Reworking a nanobody against a glutathione-specific gamma-glutamylcyclotransferase

Target, glutathione-specific gamma-glutamylcyclotransferase from Rhodospirillales: MPTPTDDFWLFAYGSLMWDADFPHAETRPARLYGYHRALCLYSFDYRGTREVPGLVLGLDRGGSCRGLGFRIRGRDRDAVMAHLHERETSEGEYHLRWLKMTVGAETVTGAAFVVNHANDYYAGPRPPDEAARMVAQGHGRRGACVDYLKNTVAHLREMGIRDQGLERVLREVGQLLHQREPVLDRKP
Starting nanobody: QVQLVESGGGLVQTGGSLRLSCAASGRTDDVAITGWFRQAPGKEREFVSSISKSGRYIFYANSVKGRFTISRDNAKNTVYLQMNSLKAEDTAVYYCAARRYRDSDDEDDDEYNYWGQGTQVTVSS

Predicted structure:
Amino acid sequence: MPTPTDDFWLFAYGSLMWDADFPHAETRPARLYGYHRALCLYSFDYRGTREVPGLVLGLDRGGSCRGLGFRIRGRDRDAVMAHLHERETSEGEYHLRWLKMTVGAETVTGAAFVVNHANDYYAGPRPPDEAARMVAQGHGRRGACVDYLKNTVAHLREMGIRDQGLERVLREVGQLLHQREPVLDRKP
Amino acid sequence: QVQLVESGGGLVQTGGSLRLSCAASGRTDDVAITGWFRQAPGKEREFVSSISKSGRYIFYANSVKGRFTISRDNAKNTVYLQMNSLKAEDTAVYYCAARRYRDSDDEDDDEYNYWGQGTQVTVSS
């Protein structure tokens, strides 16, 4: 009879928070140390194109990040990890790391997918106005990058989280889109 | 400022049910999460359940999942905890608590800003 492996915690900071497509036994608010949520990855397919890219979320080094923890039972570990690697690292955009986090009142070591700085998808840190221009321009297979950012901020607010960086970018996107209006704005 | 008033505690037999209510008043527009904690004699206060303002995000402690159901009625600014299949281990003072919106990288780990006075739940065999 096999001995089950221990349960583990998975940290979610973006779409996994509202679109968890894997078995989990428990969900709790969590805080990851050492990394922060940022629009630090190019979107070349879902929220932009190679020619006109958008930006999507990653965990970049520095600070801390509030999100959700999912407790994964040991018996599900291998299947869930294989699924998440396929979902999160198919283009090499993320590394799996085991990092310090709090889940409720407990401090644990949990799994998190953080950005791969060596990958071509890494967009680096950007000033909010530059990030806003990329978000405003991005349209891809899953729709407008603006809608991605709006949806992300809405879910974070529902969790009681005000991500100042993302909210600033969203405000600047709104200013850009207001100036451009939906009419055909043509270059000279 | 938010005031929280619990009600619905009492004495119940093992296997029975109770429904707790937490009525919120004051500046409730800044409340993002409302939840329940409990403290048994000689033990630390522990998380039981919480619910977001829209009801989209609901969390349960493992010890109560499947037996307790949290819900809310925003027209009444009230959060409910339906407790079924009660066990002696559920005996505790139950506290309603509420958390304001806060920054993602906020250094303080104080999870909840407002607390009720508590209501006693006693489960007898």

The target belongs to an enzyme family that breaks down glutathione. All structures and outcomes here are computed, not measured: each effect on binding is inferred from how a structure prediction model rates the interface. Whether any of these designs binds is unknown. Residues are numbered sequentially along each chain, not by an antibody scheme.

The target site has two parts. One is a helix end and loop running from H155 through R157, E158 and M159 to G160, R162 and D163. The other is a set of strands rich in arginine, including R28, R31, R37 and R66. In the starting design, the nanobody's CDR2 faces the first part: S54 hydrogen-bonds to target E158, Y57 hydrogen-bonds to H155 and packs against E158 and M159, and F59 rests on T27, R28, P29, L68 and M159. The long, acidic CDR3 runs along the arginines, with many of its hydrogen bonds made by its own backbone. One binder residue there, R102, sits close to target R66, a pairing of like charges.

The first variant carries S104T, in the middle of CDR3. It ranks level with the starting design, which stays the running best. S104 hydrogen-bonds to target R37, pairs backbone to backbone with R66 and R162, and packs on D163. T104 makes only light contact with these residues, while the neighboring E107 gains a salt bridge with R31, which may offset the loss.

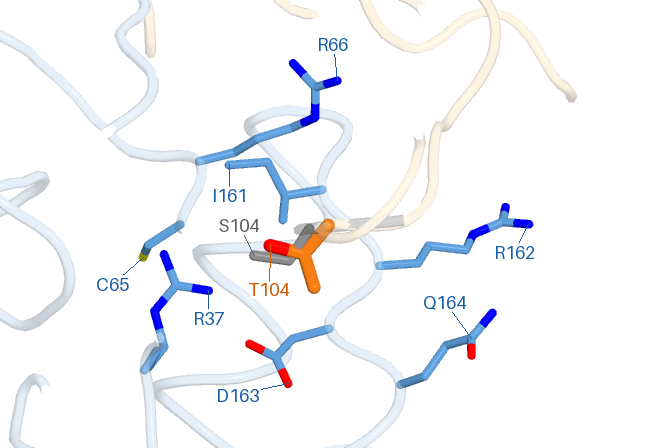
S104T, with the old side chain in gray, the new one in orange and target residues R37, C65, R66, I161, R162, D163 and Q164 in blue. Throughout, dashed lines are the polar contacts of just the one model drawn; the text follows the consensus of the predictions, so the two can differ.

The next variant combines S104L, D106I and D108A, all in CDR3. It is predicted to weaken binding, and the running best is unchanged. In that design D106 reaches target R31 and R66, and D108 reaches R66, through backbone hydrogen bonds. The model gives no trustworthy placement for the new side chains. Replacing polar and acidic residues with nonpolar ones beside arginines probably suits the site poorly, but the three edits cannot be separated.

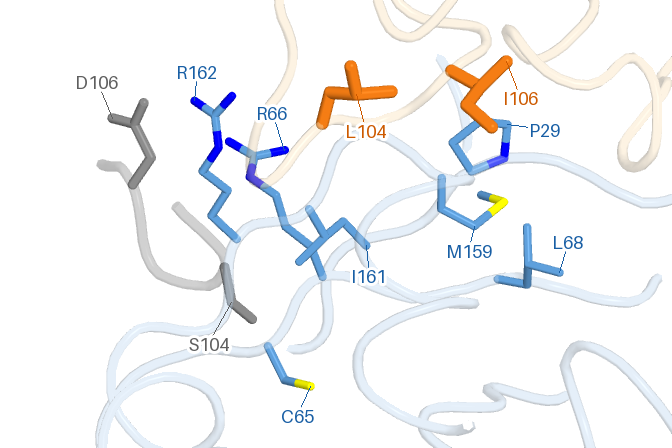
S104L and D106I, laid onto the earlier design's pose, with target residues P29, C65, R66, L68, M159, I161 and R162.

Y57W changes a CDR2 residue that touches the target's helix. The variant ranks lower and is not kept. Y57 hydrogen-bonds to target H155 and packs on E158 and M159; W57 has no reliably modelled position. Tryptophan is bulkier and lacks tyrosine's hydroxyl, and either difference might matter.

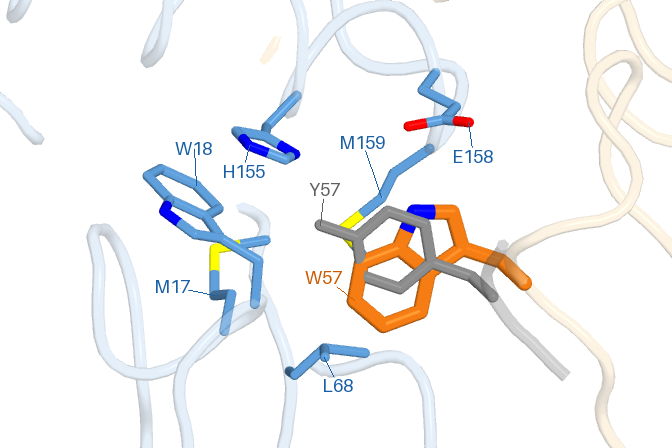
Y57W, with target residues M17, W18, L68, H155, E158 and M159.

Y57F, R102I and D103N are then made together. This variant is computed to be neutral, so the running best stays. Y57 has the contacts just described, R102 lies against target R66 and pairs through its backbone with G160 and R162, and D103 hydrogen-bonds to Q164. None of the replacements is placed with confidence. Removing the positive charge of R102 near R66 may balance a cost elsewhere, though nothing here isolates it.

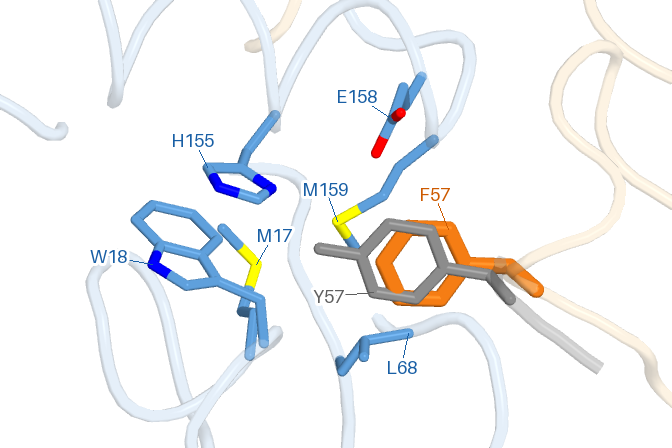
Y57F, with target residues M17, W18, L68, H155, E158 and M159.

F59W swaps one aromatic for a larger one in CDR2. The variant ranks about even with the running best, which is retained. F59 packs across target T27, R28, P29, L68 and M159. The pose of W59 is uncertain, but the site plausibly tolerates either ring.

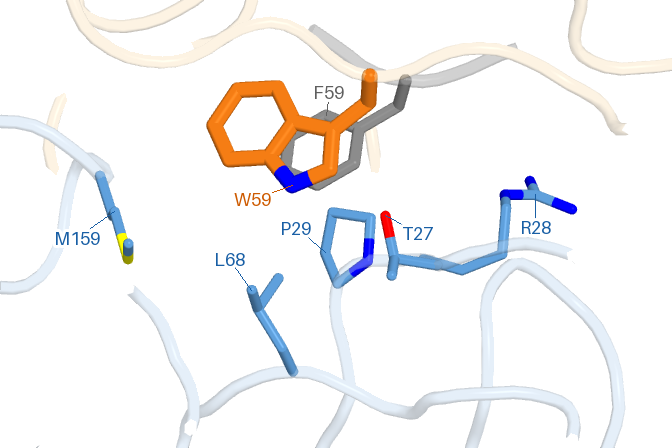
F59W, with target residues T27, R28, P29, L68 and M159.

Y57F now appears alone. It is computed to be unfavorable and is set aside. Phenylalanine keeps the ring but has no hydroxyl, so the hydrogen bond to target H155 cannot form, a likely reason for the drop even though F57 itself is not confidently placed. The neutral result for the same edit alongside R102I and D103N hints that one or both of those partners compensate.

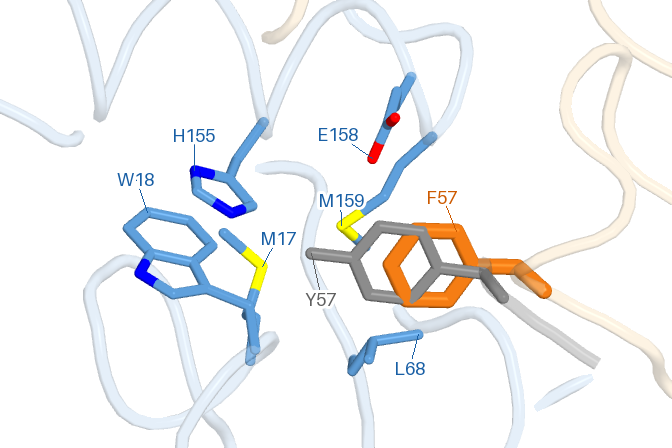
Y57F as a single edit, with target residues M17, W18, L68, H155, E158 and M159.

D108S alters the far end of the acidic stretch in CDR3. It is predicted to strengthen binding and becomes the running best. D108 has a backbone hydrogen bond to target R66, whereas S108 shows no steady contact with the target. The contacts therefore do not explain the gain.

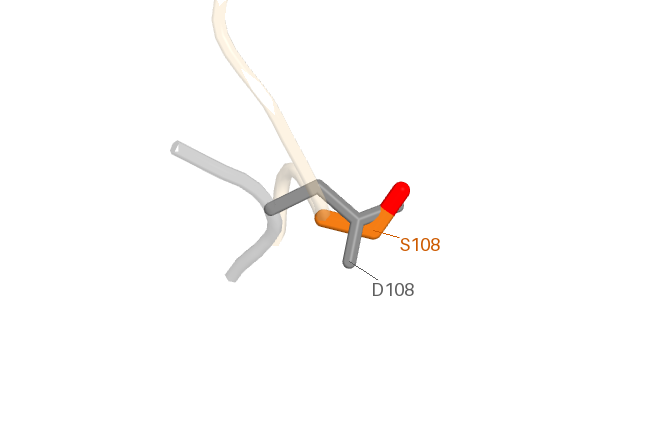
D108S, with no target residue close enough to be drawn.

A32V in CDR1 and D103W in CDR3 are tested together on that design. The pair ranks lower and is dropped. A32 and D103 both touch the target only lightly in the running best. V32 packs on G160, and W103 packs on R162 and Q164 and adds a backbone hydrogen bond to R66. The contacts look richer, so they do not account for the result.

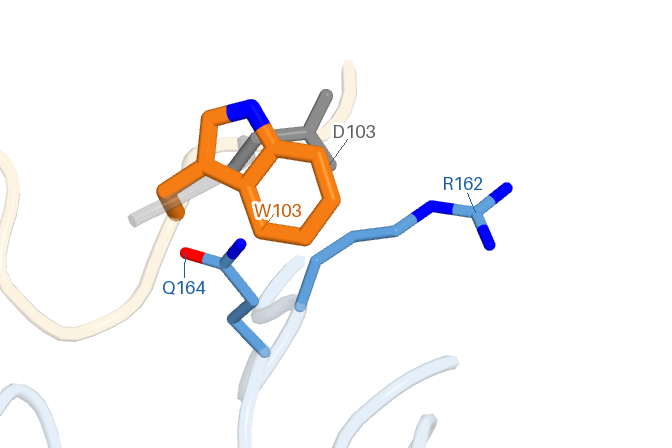
D103W, with target residues R162 and Q164.

K53R and S54L sit side by side in CDR2, facing target E158. Together they are predicted to strengthen binding by a large margin, and both are carried forward. R53 loses K53's backbone hydrogen bond to E158. L54 keeps its backbone bond there and trades serine's side-chain hydrogen bond for packing. G55 and R56 gain backbone hydrogen bonds to E158, R56 also forms a salt bridge with it, and Y101 stops packing on R162. The tighter backbone contact around E158 may underlie the gain, but the two edits are not separated.

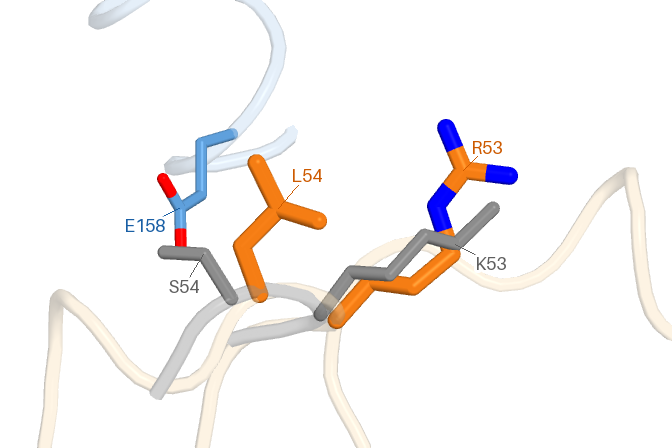
S54L and K53R, with target residue E158.

R56G, R100G and R102L remove three binder arginines. The variant is computed to be favorable, and all three edits join the running best. G56 gives up the salt bridge with target E158 and the packing on H155 and E158, but keeps its backbone hydrogen bond. R100 had only grazed G160, and G100 does the same. L102 still packs on R66 and keeps its backbone pairing with G160 and R162. Relief of the like-charge clash between R102 and R66 is a reasonable explanation, though not an isolated one.

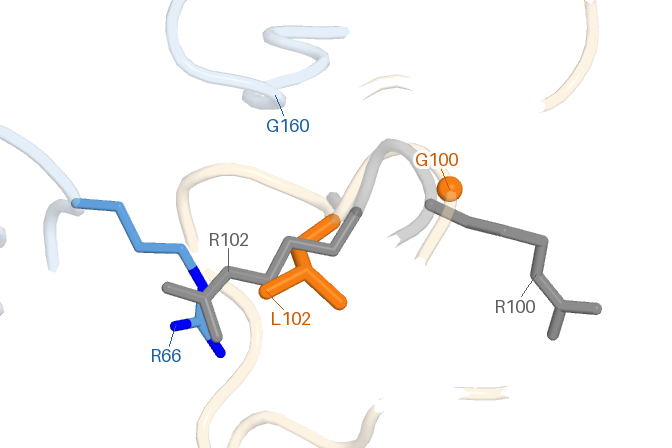
R102L and R100G, with target residues R66 and G160.

R53F, G55K and S108Y come next. This trio is predicted to weaken binding severely, so the running best holds. F53 and Y108 have no steady target contact, and S108's backbone hydrogen bonds to R31 and R66 disappear. K55 packs on E158 but loses G55's backbone bond to it, and L54 loses its own. These losses probably outweigh a new hydrogen bond from S104 to the backbone of R66; which edit does most harm is unclear.

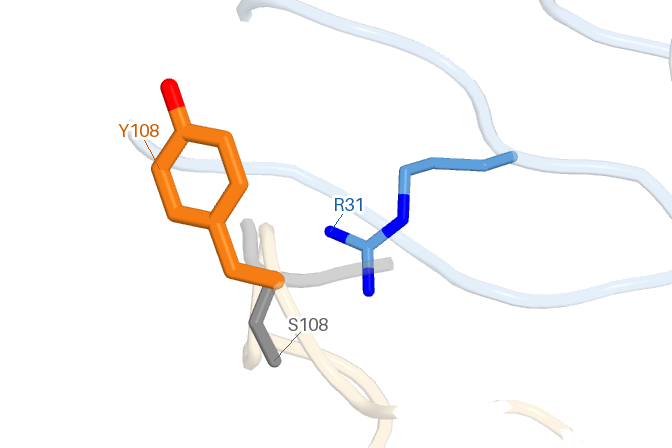
S108Y, with target residue R31.

S52P changes a single CDR2 residue. It ranks far lower and is rejected. S52 hydrogen-bonds to target E158 through its side chain and packs against it. P52 is not confidently placed, but proline has no hydroxyl with which to replace that bond, which likely contributes.

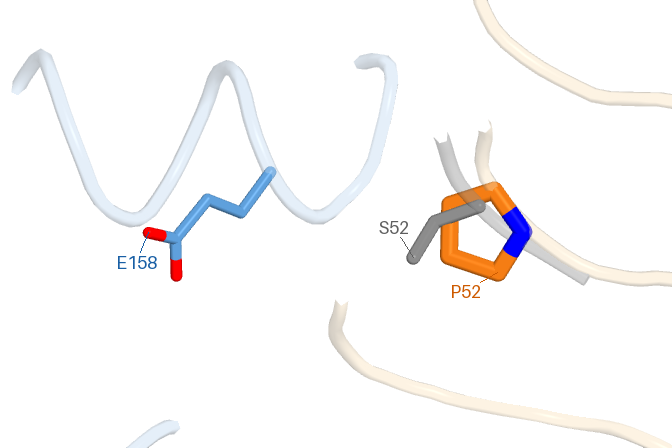
S52P, with target residue E158.

E107P falls in the CDR3 segment near target R31. It is computed to be favorable and is carried forward. P107 retains the backbone hydrogen bond to R31 and newly packs on Y33. Around it, S104 gains a hydrogen bond to the backbone of R66 and D109 a salt bridge with R31, while D106 loses its backbone bond to R31. Nonpolar contact with the aromatic Y33 may be part of the benefit.

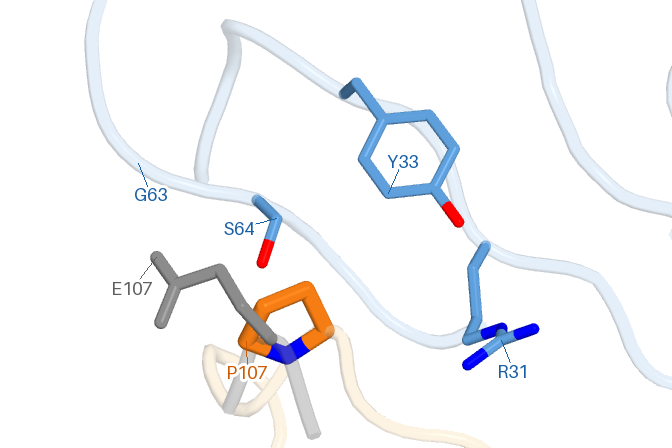
E107P, with target residues R31, Y33, G63 and S64.

Y57K and P107S are paired on this design. The variant ranks far lower, and neither edit is kept. K57 still packs on target M159 but loses the H155 hydrogen bond and the E158 contact. S107 only grazes R31. Backbone hydrogen bonds from L54 and G55 to E158, and from D105 to S64, also vanish, though D106 regains one to R31. Losing the aromatic ring at 57 is a plausible part of the cost.

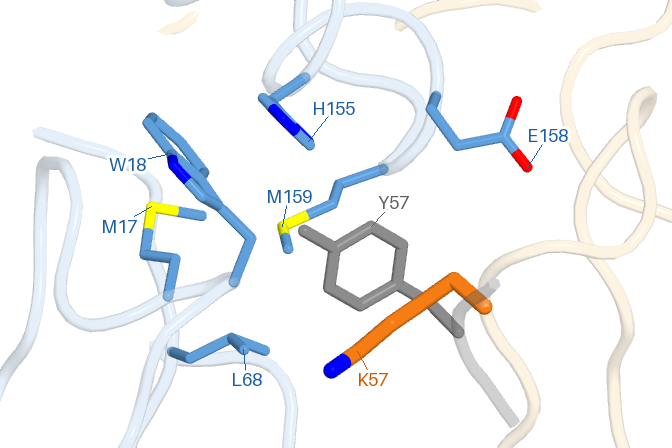
Y57K, with target residues M17, W18, L68, H155, E158 and M159.

R53K, L54S and R99Q restore the starting residues at 53 and 54 and change one more in CDR3. The set is predicted to weaken binding and is not adopted. S54 regains its side-chain hydrogen bond to target E158, but G55 and G56 lose their backbone bonds to that residue and I33 no longer packs on G160. Q99 loses R99's light contacts. A new salt bridge between E111 and R66 evidently does not compensate in the model.

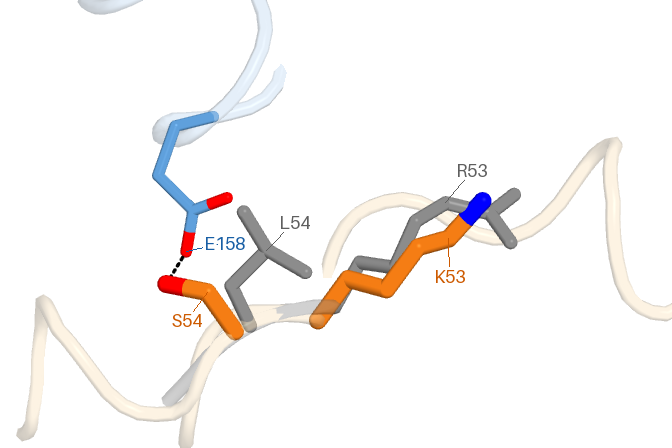
L54S and R53K, with target residue E158.

Y101R and L102E introduce two charges at the tip of CDR3. They are computed to be strongly unfavorable, and the running best is untouched. Y101 packs on target R157, G160 and R162. R101 gains a salt bridge with E167 but sits near R157 and R162, where like charges should repel. E102 keeps the backbone pairing with G160 and R162 but no longer packs on R66. D103 and D106 also lose backbone hydrogen bonds to R66.

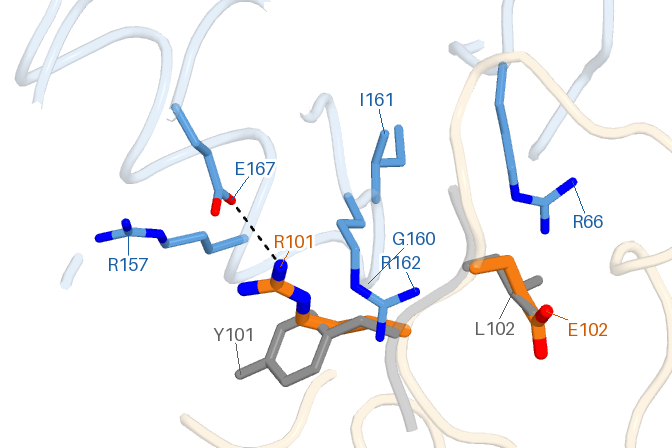
Y101R and L102E, with target residues R66, R157, G160, I161, R162 and E167.

L54S returns, this time with P107L. The pair ranks lower, leaving the running best as it was. L107 keeps proline's contacts with target R31 and Y33 and adds packing on S64. S54 again swaps packing on E158 for a side-chain hydrogen bond, and G55 loses its backbone bond to E158, a possible source of the drop.

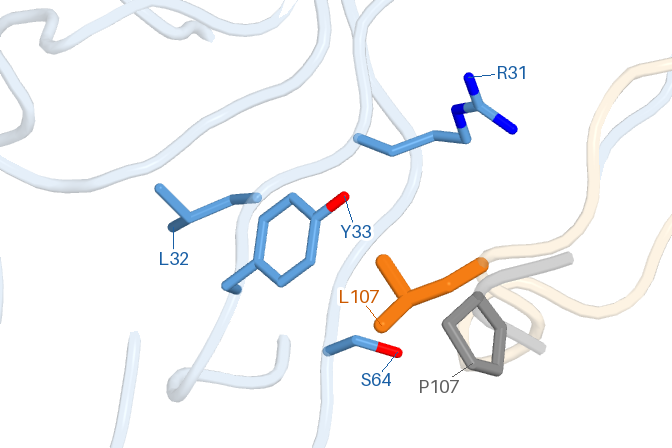
P107L, with target residues R31, L32, Y33 and S64.

The best design overall is therefore the one set by E107P. It differs from the start by K53R, S54L, R56G, R100G, R102L, E107P and D108S, and is predicted to bind far better than the starting design.

Best design: QVQLVESGGGLVQTGGSLRLSCAASGRTDDVAITGWFRQAPGKEREFVSSISRLGGYIFYANSVKGRFTISRDNAKNTVYLQMNSLKAEDTAVYYCAARGYLDSDDPSDDEYNYWGQGTQVTVSS

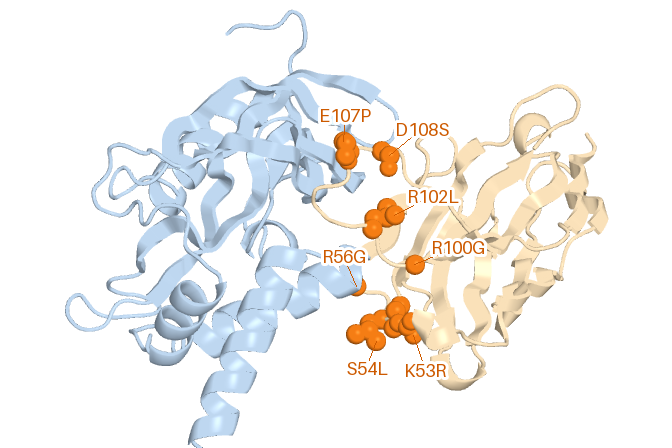
The whole final complex, with the target in pale blue, the binder in pale orange and the side chains that differ from the start as orange spheres.

For this target, the predictions favor a CDR2 that closes around E158 and a CDR3 that lies along the arginine-rich strands. At 57, keep tyrosine: tryptophan and phenylalanine each rank lower alone, and lysine does so in a pair. Position 59 wants an aromatic, with phenylalanine and tryptophan about equal. Keep the small, polar S52. Leucine at 54 looks better than serine, although every test of it includes other edits, and glycine at 55 and 56 accompanies useful backbone hydrogen bonds to E158.

In CDR3, an aromatic at 101 and a nonpolar residue at 102 appear to suit the ground around R66, R157 and R162, while added positive charge there is best avoided. Position 104 accepts serine or threonine; leucine appears only in a weaker trio. Proline at 107 is supported by a single edit, and serine and leucine there both come in weaker pairs. Serine at 108 is favored over aspartate for reasons the contacts do not show. D109 and D110, never varied, form salt bridges with R31 and R66 in the final model, so negative charge there is worth keeping.